Researcher: The target is the transcriptional regulator MntR from a Spirochaetota bacterium.

Target sequence: MTQSVEDYLEAVYLLSGESEDVRVTDLSARLSVKKPSVVHALKTLTQKNFVKREHYGTVRLTTEGYAAARKIFRRHTVIKQFLISALGESEENAEKDACALEHILSNEALVKIARFGKRRTNDTR

Starting binder sequence: MLKKGKETKEEKKERREIFKLLKDSFKNQYGKKGWKKVEKKLKKVLEESFKKAKSYDDLDDRIIINKKLSREEKSFLILGVAFLEADFQ

Predicted complex (target, then binder):
């Protein structure tokens, strides 16, 4: 099973706010994947200049990595709220579907979904 | 209107709008009782982070790296910023 490289990038971003150091073991546990899969994904992220491996086995985001991960996480939050509030999805399915959609949608679609989501929350008095 | 106070007043208005948007979204998903549990914490974090942030991208990053916030709390703060920015498109 191959998990999206973008899921790994987002995980590094979130883990950076949870601990001083982000390690392969942290990613393996967070994503419930084997360490070789994490190492493979980190090679791809390094090749894209999104992360750097540090001396003590830690992983850090580059400036480009922060920008890319921020965009992915922002998409995730907007999409998930749309699925829950506008379509009435369960939180479990909305999380799963948001994870699938967050790296596919165009910026135009994201903006329109955000605007729709904002109107939806204002209308549910 | 005096320029010397304009940017501060506009920033305060934007911060209040972000907070309103995240509050409405959080209450929609977790109800009024759920919101009461996080209200003071999220208000304080947003005020502190917004004051230091140089841009909305910087604000998002400051929220993400904040170790006092849960993933869900980060999600709703980021959502509020995203909703505000959608009005600028």
């Amino acid at each position: 099973m191959t998990q999206s490289v973008e899921d790994y990038l987002e995980a590094v971003y979130l883990l950076s706010g949870e601990s001083e150091d982000v390690r392969v073991t942290d990613l393996s546990a967070r994503l419930s994947v084997k360490k070789p899969s994490v190492v493979h994904a980190l090679k791809t992220l390094t090749q894209k200049n999104f992360v750097k491996r540090e001396h003590y086995g830690t992983v850090r985001l580059t400036t480009e990595g922060y920008a890319a991960a921020r965009k992915i996480f922002r998409r995730h939050t907007v999409i998930k709220q749309f699925l829950i509030s506008a379509l009435g999805e369960s939180e479990e399915n909305a999380e799963k579907d948001a994870c699938a959609l967050e790296h596919i949608l165009s910026n135009e679609a994201l903006v329109k979904i955000a605007r729709f989501g904002k109107r939806r929350t204002n209308d549910t008095r | 209107m005096l320029k010397k106070g304009k940017e501060t007043k506009e920033e305060k208005k934007e911060r209040r709008e972000i907070f309103k948007l995240l509050k409405d979204s959080f209450k929609n998903q977790y109800g009024k009782k759920g919101w009461k549990k996080v209200e003071k914490k999220l208000k304080k974090v947003l005020e502190e982070s917004f004051k230091k942030a140089k841009s909305y991208d910087d604000l998002d990053d400051r929220i993400i790296i904040n170790k006092k916030l849960s993933r869900e709390e980060k999600s709703f703060l980021i959502l509020g910023v995203a909703f505000l920015e959608a009005d600028f498109q």

Modeller: All structures and outcomes here are computed predictions, and none is an experimental measurement.

Researcher: The first variant changes binder aspartate 61 to serine and isoleucine 64 to tyrosine. Asp61 hydrogen-bonds to target Tyr13 and forms a salt bridge with Arg70, while Ile64 rests against Tyr13 and Phe73. What happens?

Modeller: This is predicted to weaken binding greatly, and no reliable pose emerges. Losing a charge pair or crowding the aromatic patch could each be responsible. The starting design remains the baseline.

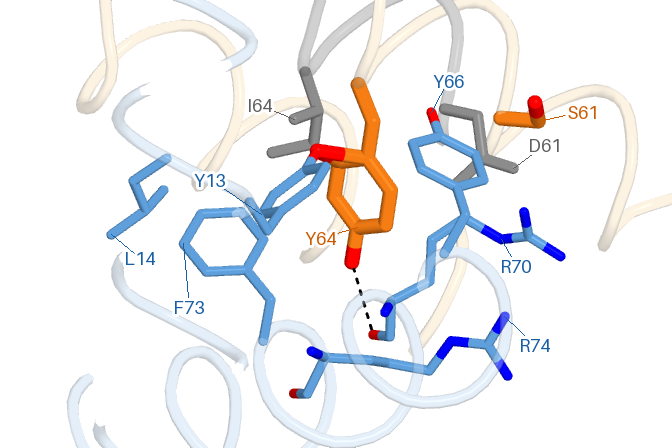
Aspartate 61 to serine and isoleucine 64 to tyrosine near target Tyr13, Arg70 and Phe73, with old side chains gray, new ones orange and target residues blue. Each close-up shows one of several predicted models, with close polar atoms joined by dashes; the discussion ignores those that don't recur across predictions.

Researcher: What about binder aspartate 60 to methionine? Asp60 lies against target Arg70 and forms a salt bridge with Arg74.

Modeller: That variant is expected to be a weaker binder. It adopts a different pose, with Met60 making no lasting target contact. A negative charge beside these arginines probably helps position the binder.

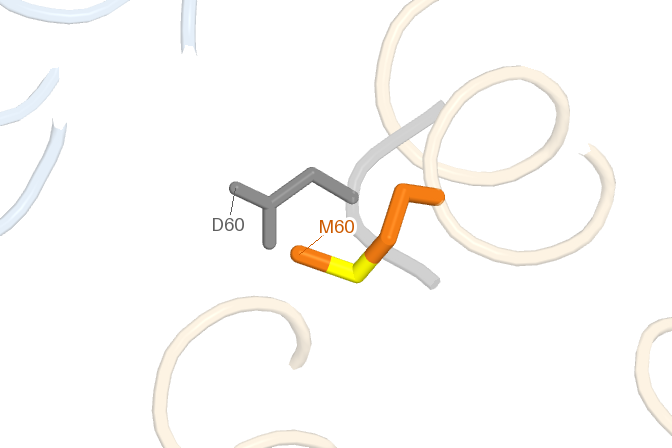
Aspartate 60 to methionine, with the old binder overlaid on the new pose and no target residue near enough to draw.

Researcher: In binder helix 4, take alanine 82 to tryptophan and phenylalanine 83 to proline. Ala82 touches target Arg74, and Phe83 covers Ala114, Gly117 and Lys118.

Modeller: The pair is expected to reduce affinity. The pose shifts, with Trp82 reaching target Arg74, Val78 and Ala114 and Pro83 keeping only Lys118. Proline may disturb the helix, though tryptophan's bulk could also displace it.

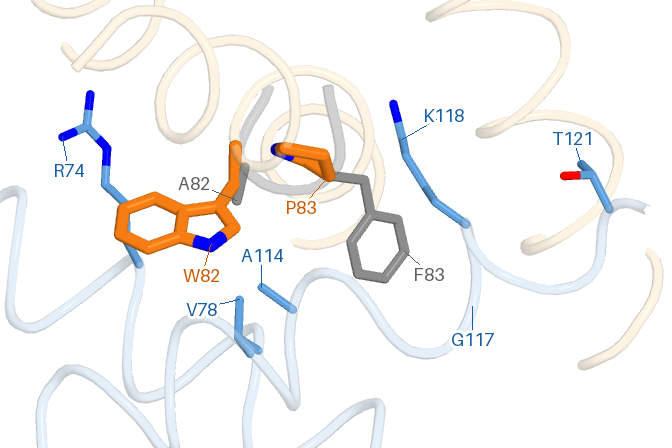
Alanine 82 to tryptophan and phenylalanine 83 to proline, with target Arg74, Val78, Ala114 and Lys118.

Researcher: Next come binder isoleucine 64 to valine and lysine 74 to arginine. Ile64 meets target Tyr13 and Phe73, while Lys74 only grazes Gly17.

Modeller: Together they are predicted to weaken binding. Yet Val64 keeps both aromatic partners and adds target Leu14, and the new arginine pairs with target Glu18. The contacts don't explain the loss.

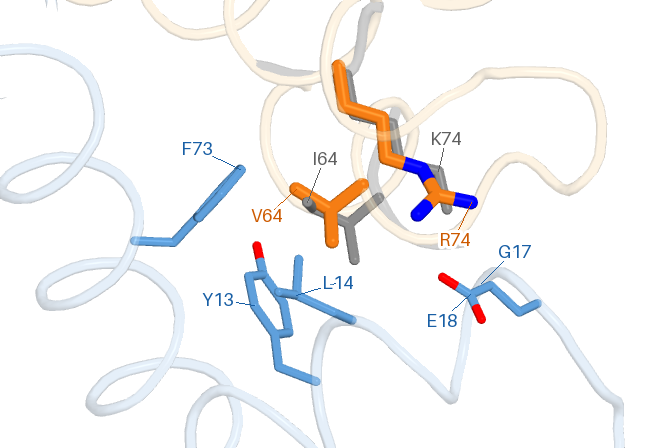
Isoleucine 64 to valine and lysine 74 to arginine, with target Tyr13, Leu14, Glu18 and Phe73.

Researcher: And binder isoleucine 65 to valine with alanine 86 to lysine? Ile65, in a loop, brushes target Gly17 and Tyr66, and Ala86 makes a backbone hydrogen bond with Arg115.

Modeller: Affinity is expected to fall sharply. Val65 just skims target Gly17, Lys86 finds no stable partner, and binder Asp87 loses its salt bridge to target Lys118. Lysine may be unwelcome near the positive Arg115 and Lys118, but its effect isn't isolated.

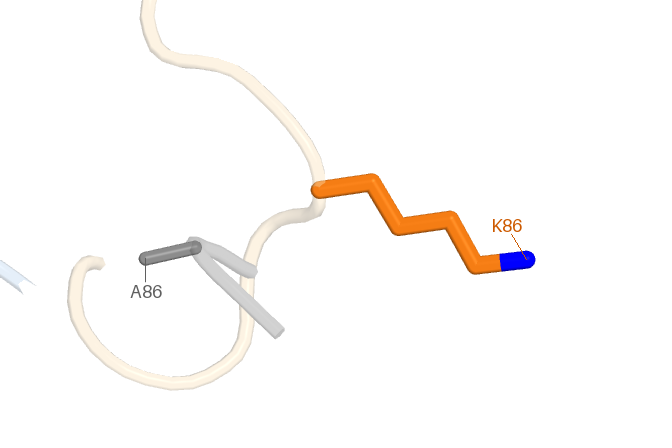
Alanine 86 to lysine, with the old binder overlaid on the new pose and no target residue near enough to draw.

Researcher: Consider binder serine 25 to tyrosine and aspartate 60 to glutamate. Ser25, in helix 1, hardly reaches target Gln81 and Thr121, while Asp60 engages Arg70 and Arg74.

Modeller: This variant is expected to be a stronger binder and becomes the baseline. Tyr25 lies across target Gln81, Ser85, Gly117 and Thr121 and hydrogen-bonds to the Gly117 backbone. Glu60 preserves the arginine contacts. The ring plausibly fills unused space, although either mutation may contribute.

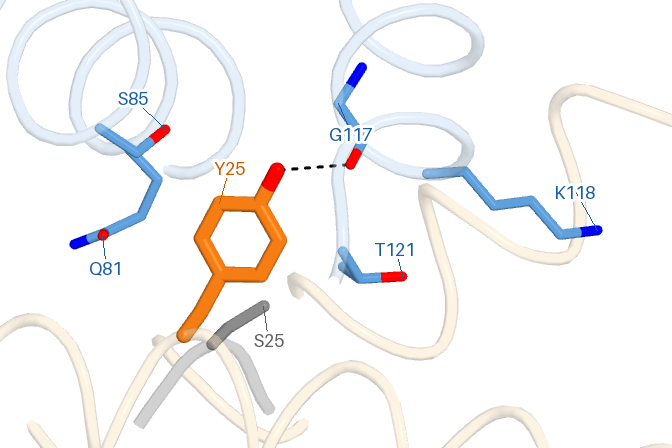
Serine 25 to tyrosine, with target Gln81, Ser85, Gly117 and Thr121.

Researcher: How do binder asparagine 28 to glutamate and isoleucine 65 to leucine fare? Asn28 lightly touches target Ile84 and Ser85, as Ile65 does Gly17 and Tyr66.

Modeller: They are expected to enhance affinity, and both join the baseline. Glu28 hydrogen-bonds to target Ser85 and forms a salt bridge with Arg120, while Leu65 settles against Ser16 and Tyr66. Each seems to firm up a marginal contact, so the credit can't be divided.

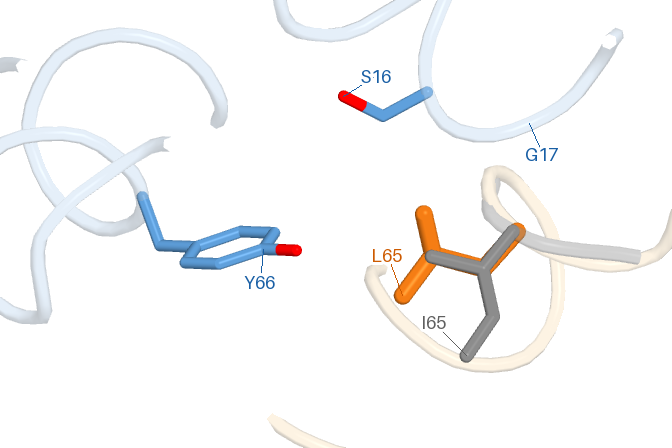
Isoleucine 65 to leucine, with target Ser16, Gly17 and Tyr66.

Researcher: What of binder glutamate 17 to serine? Glu17 forms a salt bridge with target Lys118.

Modeller: Predicted binding is essentially unchanged, so the baseline keeps Glu17. Ser17 has no persistent target contact. The bridge appears dispensable, perhaps because binder Asp87 also pairs with that lysine.

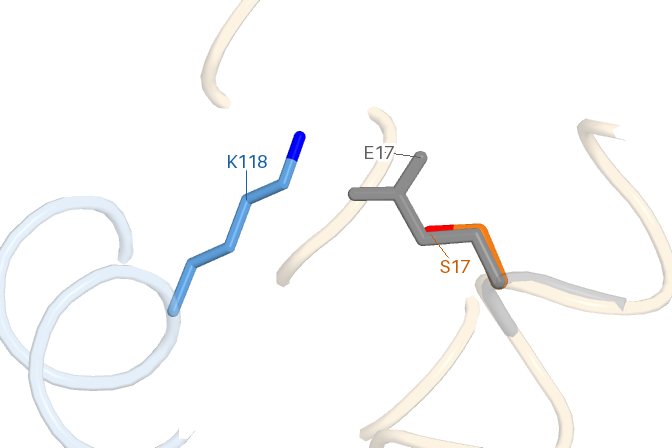
Glutamate 17 to serine, with target Lys118.

Researcher: Now binder alanine 82 to aspartate and alanine 86 to phenylalanine. Ala82 sits against target Arg74, and Ala86 touches Ala114 and Arg115, with a backbone hydrogen bond to the latter.

Modeller: A much weaker binder is expected, and its placement is uncertain. Despite the nearby arginine, aspartate may be costly to bury, and phenylalanine may not fit. Every variant enlarging either alanine fares worse, though always with a second mutation present.

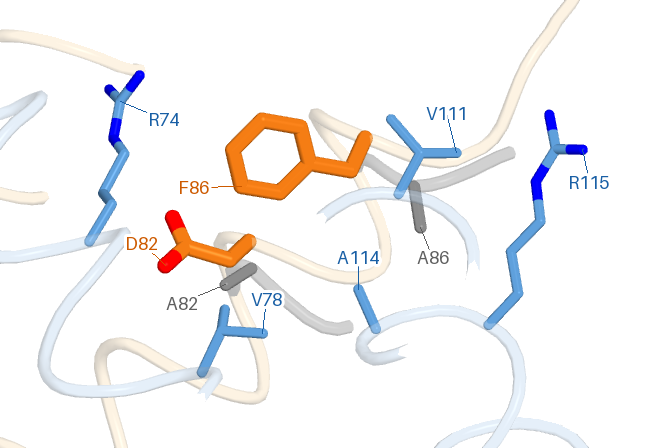
Alanine 82 to aspartate and alanine 86 to phenylalanine, with target Arg74, Val78, Ala114 and Arg115.

Researcher: Suppose binder leucine 79 goes to tyrosine and leucine 84 to valine. Leu79 nestles against target Thr77, Val78 and Gln81, while Leu84 grazes Lys118.

Modeller: That is predicted to weaken binding substantially. Tyr79 keeps the same neighbours, but Val84 loses touch with the target, and binder Leu21, Lys67 and Phe76 lose contacts too. The larger ring may push the surfaces apart, or valine, a poorer helix former, may unsettle helix 4.

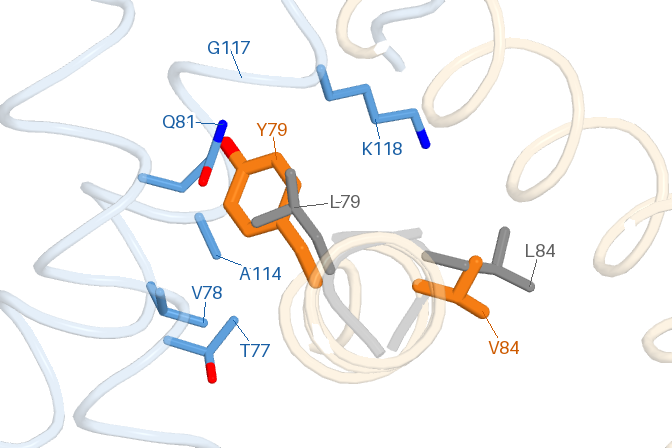
Leucine 79 to tyrosine and leucine 84 to valine, with target Thr77, Val78, Gln81 and Lys118.

Researcher: And binder leucine 79 to alanine with phenylalanine 83 to leucine? Leu79 contacts target Thr77, Val78 and Gln81, and Phe83 now meets Val78, Ala114 and Gly117.

Modeller: These are expected to reduce affinity severely, with no dependable pose. Shrinking neighbouring hydrophobic side chains together probably leaves the core of the interface underfilled.

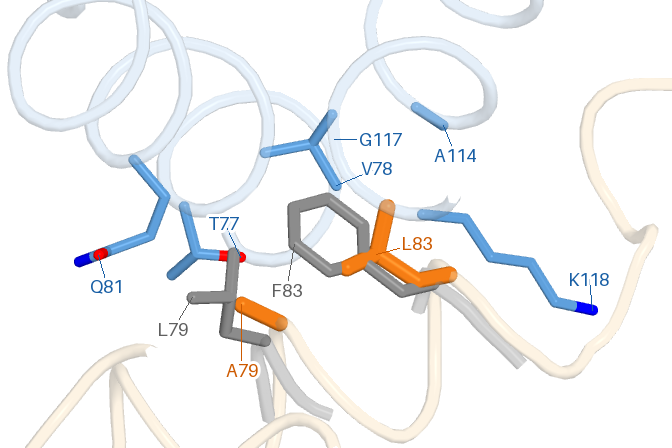
Leucine 79 to alanine and phenylalanine 83 to leucine, with target Thr77, Val78, Gln81, Ala114 and Gly117.

Researcher: Take binder tyrosine 25 to histidine and isoleucine 64 to leucine. Tyr25 spans target Gln81, Ser85, Gly117 and Thr121, hydrogen-bonding to the Gly117 backbone, and Ile64 touches Tyr13 and Phe73.

Modeller: The result is expected to be a far weaker binder. His25 keeps the hydrogen bond but loses target Ser85, and Leu64 trades Phe73 for Leu14. Binder Glu28 and Gln29 also lose their hydrogen bonds. Exact shape may matter at either site.

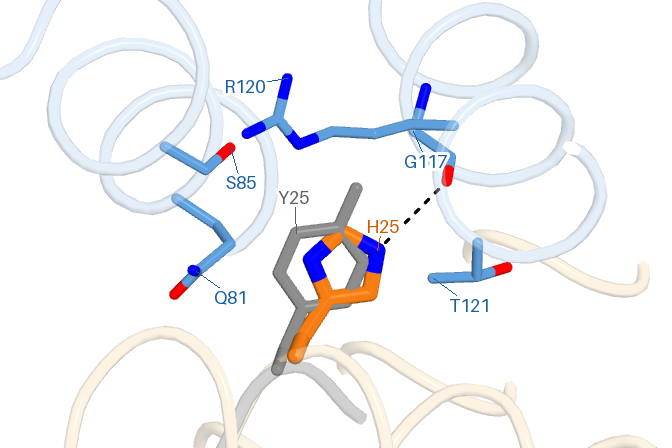
Tyrosine 25 to histidine, with target Gln81, Ser85, Gly117 and Thr121.

Researcher: What about binder glutamate 17 to glutamine and aspartate 57 to valine? Glu17 pairs with target Lys118. Asp57 forms salt bridges with Arg70 and Arg74, plus a backbone hydrogen bond with Arg70.

Modeller: The combination is predicted to weaken binding. Gln17 only brushes target Lys118, and Val57 merely leans on Arg70. Since serine at 17 is tolerated, losing Asp57's charge is the likelier cause.

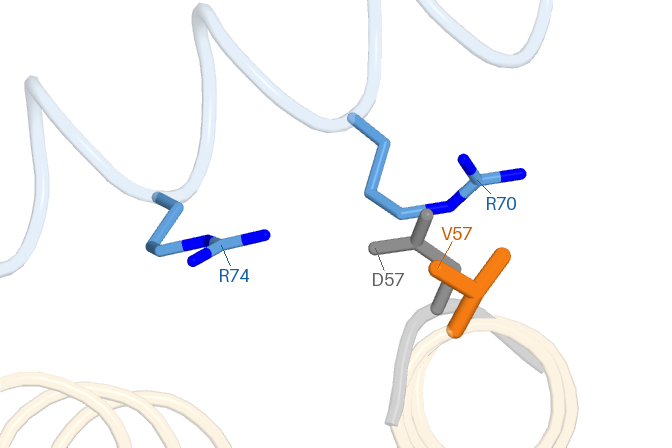
Aspartate 57 to valine, with target Arg70 and Arg74.

Researcher: Then binder phenylalanine 83 to methionine, alone. The ring sits against target Val78, Ala114 and Gly117.

Modeller: This mutation is predicted to strengthen binding and enters the baseline. Met83 touches target Ala114, Gly117 and Lys118, giving up Val78, and binder Glu17 now also rests against Lys118. A long, flexible side chain may follow this surface better than a rigid ring or the shorter leucine and proline.

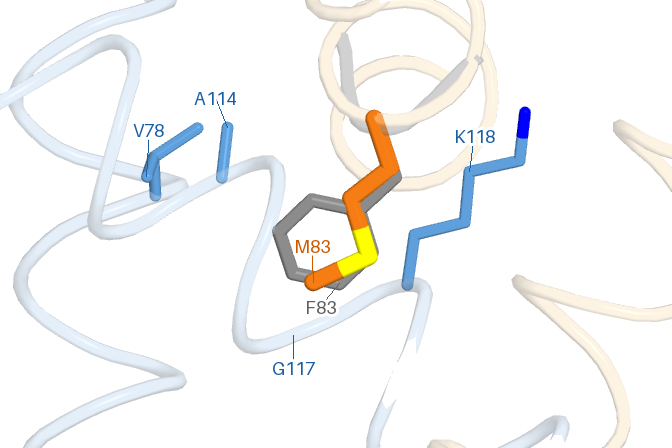
Phenylalanine 83 to methionine, with target Val78, Ala114, Gly117 and Lys118.

Researcher: How about binder arginine 71 to tyrosine? Arg71 touches target Leu14 and pairs with Glu95, but sits near the similarly charged Arg30.

Modeller: Affinity is expected to stay about the same, and Arg71 remains. Tyr71 contacts target Leu14 and Phe73 and hydrogen-bonds to His76. Those contacts and the relief from repulsion may offset the lost salt bridge.

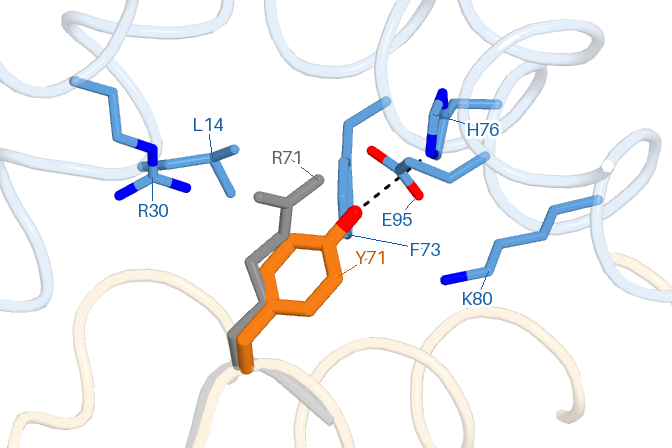
Arginine 71 to tyrosine, with target Leu14, Arg30, Phe73, His76 and Glu95.

Researcher: And binder leucine 21 to isoleucine? Leu21 lies along target Lys118.

Modeller: Little difference in binding is predicted, so the baseline stands. Ile21 makes the same contact, suggesting that either isomer can cover the lysine's hydrocarbon stem.

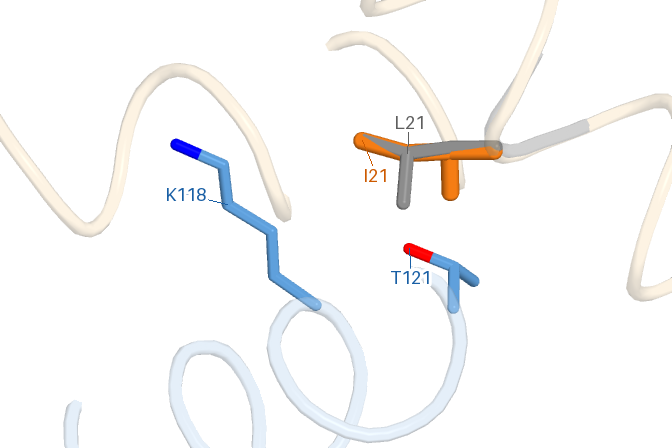
Leucine 21 to isoleucine, with target Lys118 and Thr121.

Researcher: Consider binder tyrosine 25 to valine with leucine 65 to phenylalanine. Tyr25 covers target Gln81, Ser85, Gly117 and Thr121 and bonds to the Gly117 backbone, while Leu65 meets Ser16 and Tyr66.

Modeller: The pair is expected to reduce affinity considerably. Val25 retains only target Gln81, whereas Phe65 adds Tyr13 and Gly17. Losing tyrosine's coverage and hydrogen bond is a plausible cause, though phenylalanine could also crowd its site.

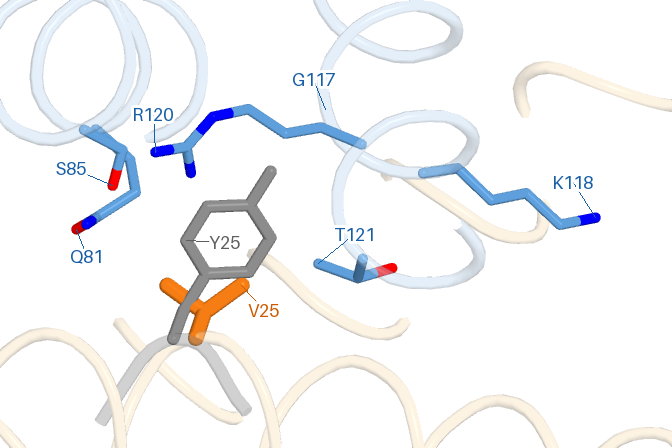
Tyrosine 25 to valine, with target Gln81, Ser85, Gly117 and Thr121.

Researcher: Which design comes out best overall?

Modeller: The one carrying serine 25 to tyrosine, asparagine 28 to glutamate, aspartate 60 to glutamate, isoleucine 65 to leucine and phenylalanine 83 to methionine. It is expected to be a much stronger binder than the start, and its interface is modelled with confidence.

Final binder sequence: MLKKGKETKEEKKERREIFKLLKDYFKEQYGKKGWKKVEKKLKKVLEESFKKAKSYDDLEDRIILNKKLSREEKSFLILGVAMLEADFQ

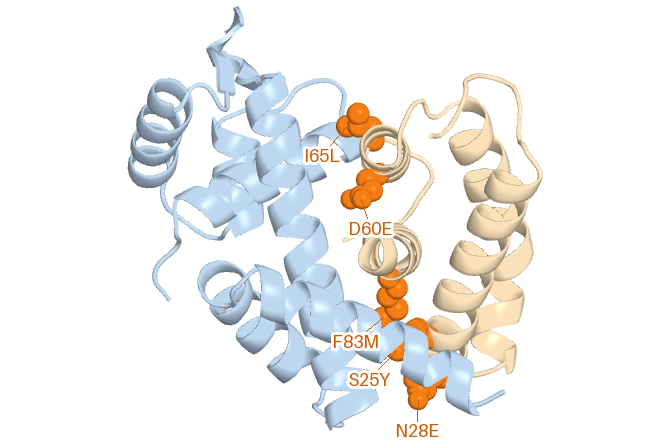
The final complex, with the target pale blue, the binder pale orange and side chains that differ from the start as orange spheres.

Researcher: So what does this target want from a binder?

Modeller: The predictions favor acidic side chains at binder positions 57, 60 and 61, facing target Arg70 and Arg74. In helix 4 they favor a hydrophobic core, with Leu79 against target Thr77, Val78 and Gln81, flexible Met83 over Ala114 and Gly117, and small alanines at 82 and 86. In helix 1, they favor Tyr25 reaching the target's Gly117 backbone and Glu28 pairing with Arg120. Binder Ile64 suits target Tyr13 and Phe73, and Leu65 suits Ser16 and Tyr66.

Binder positions 17, 21 and 71 tolerate the single substitutions tried. The predictions argue against neutralizing the acidic cluster, enlarging the alanines, putting proline in helix 4, shrinking Tyr25, or replacing Ile64 or Leu79. Most of these preferences come from paired mutations, so the clearest individual evidence is for an acid at 60 and methionine at 83.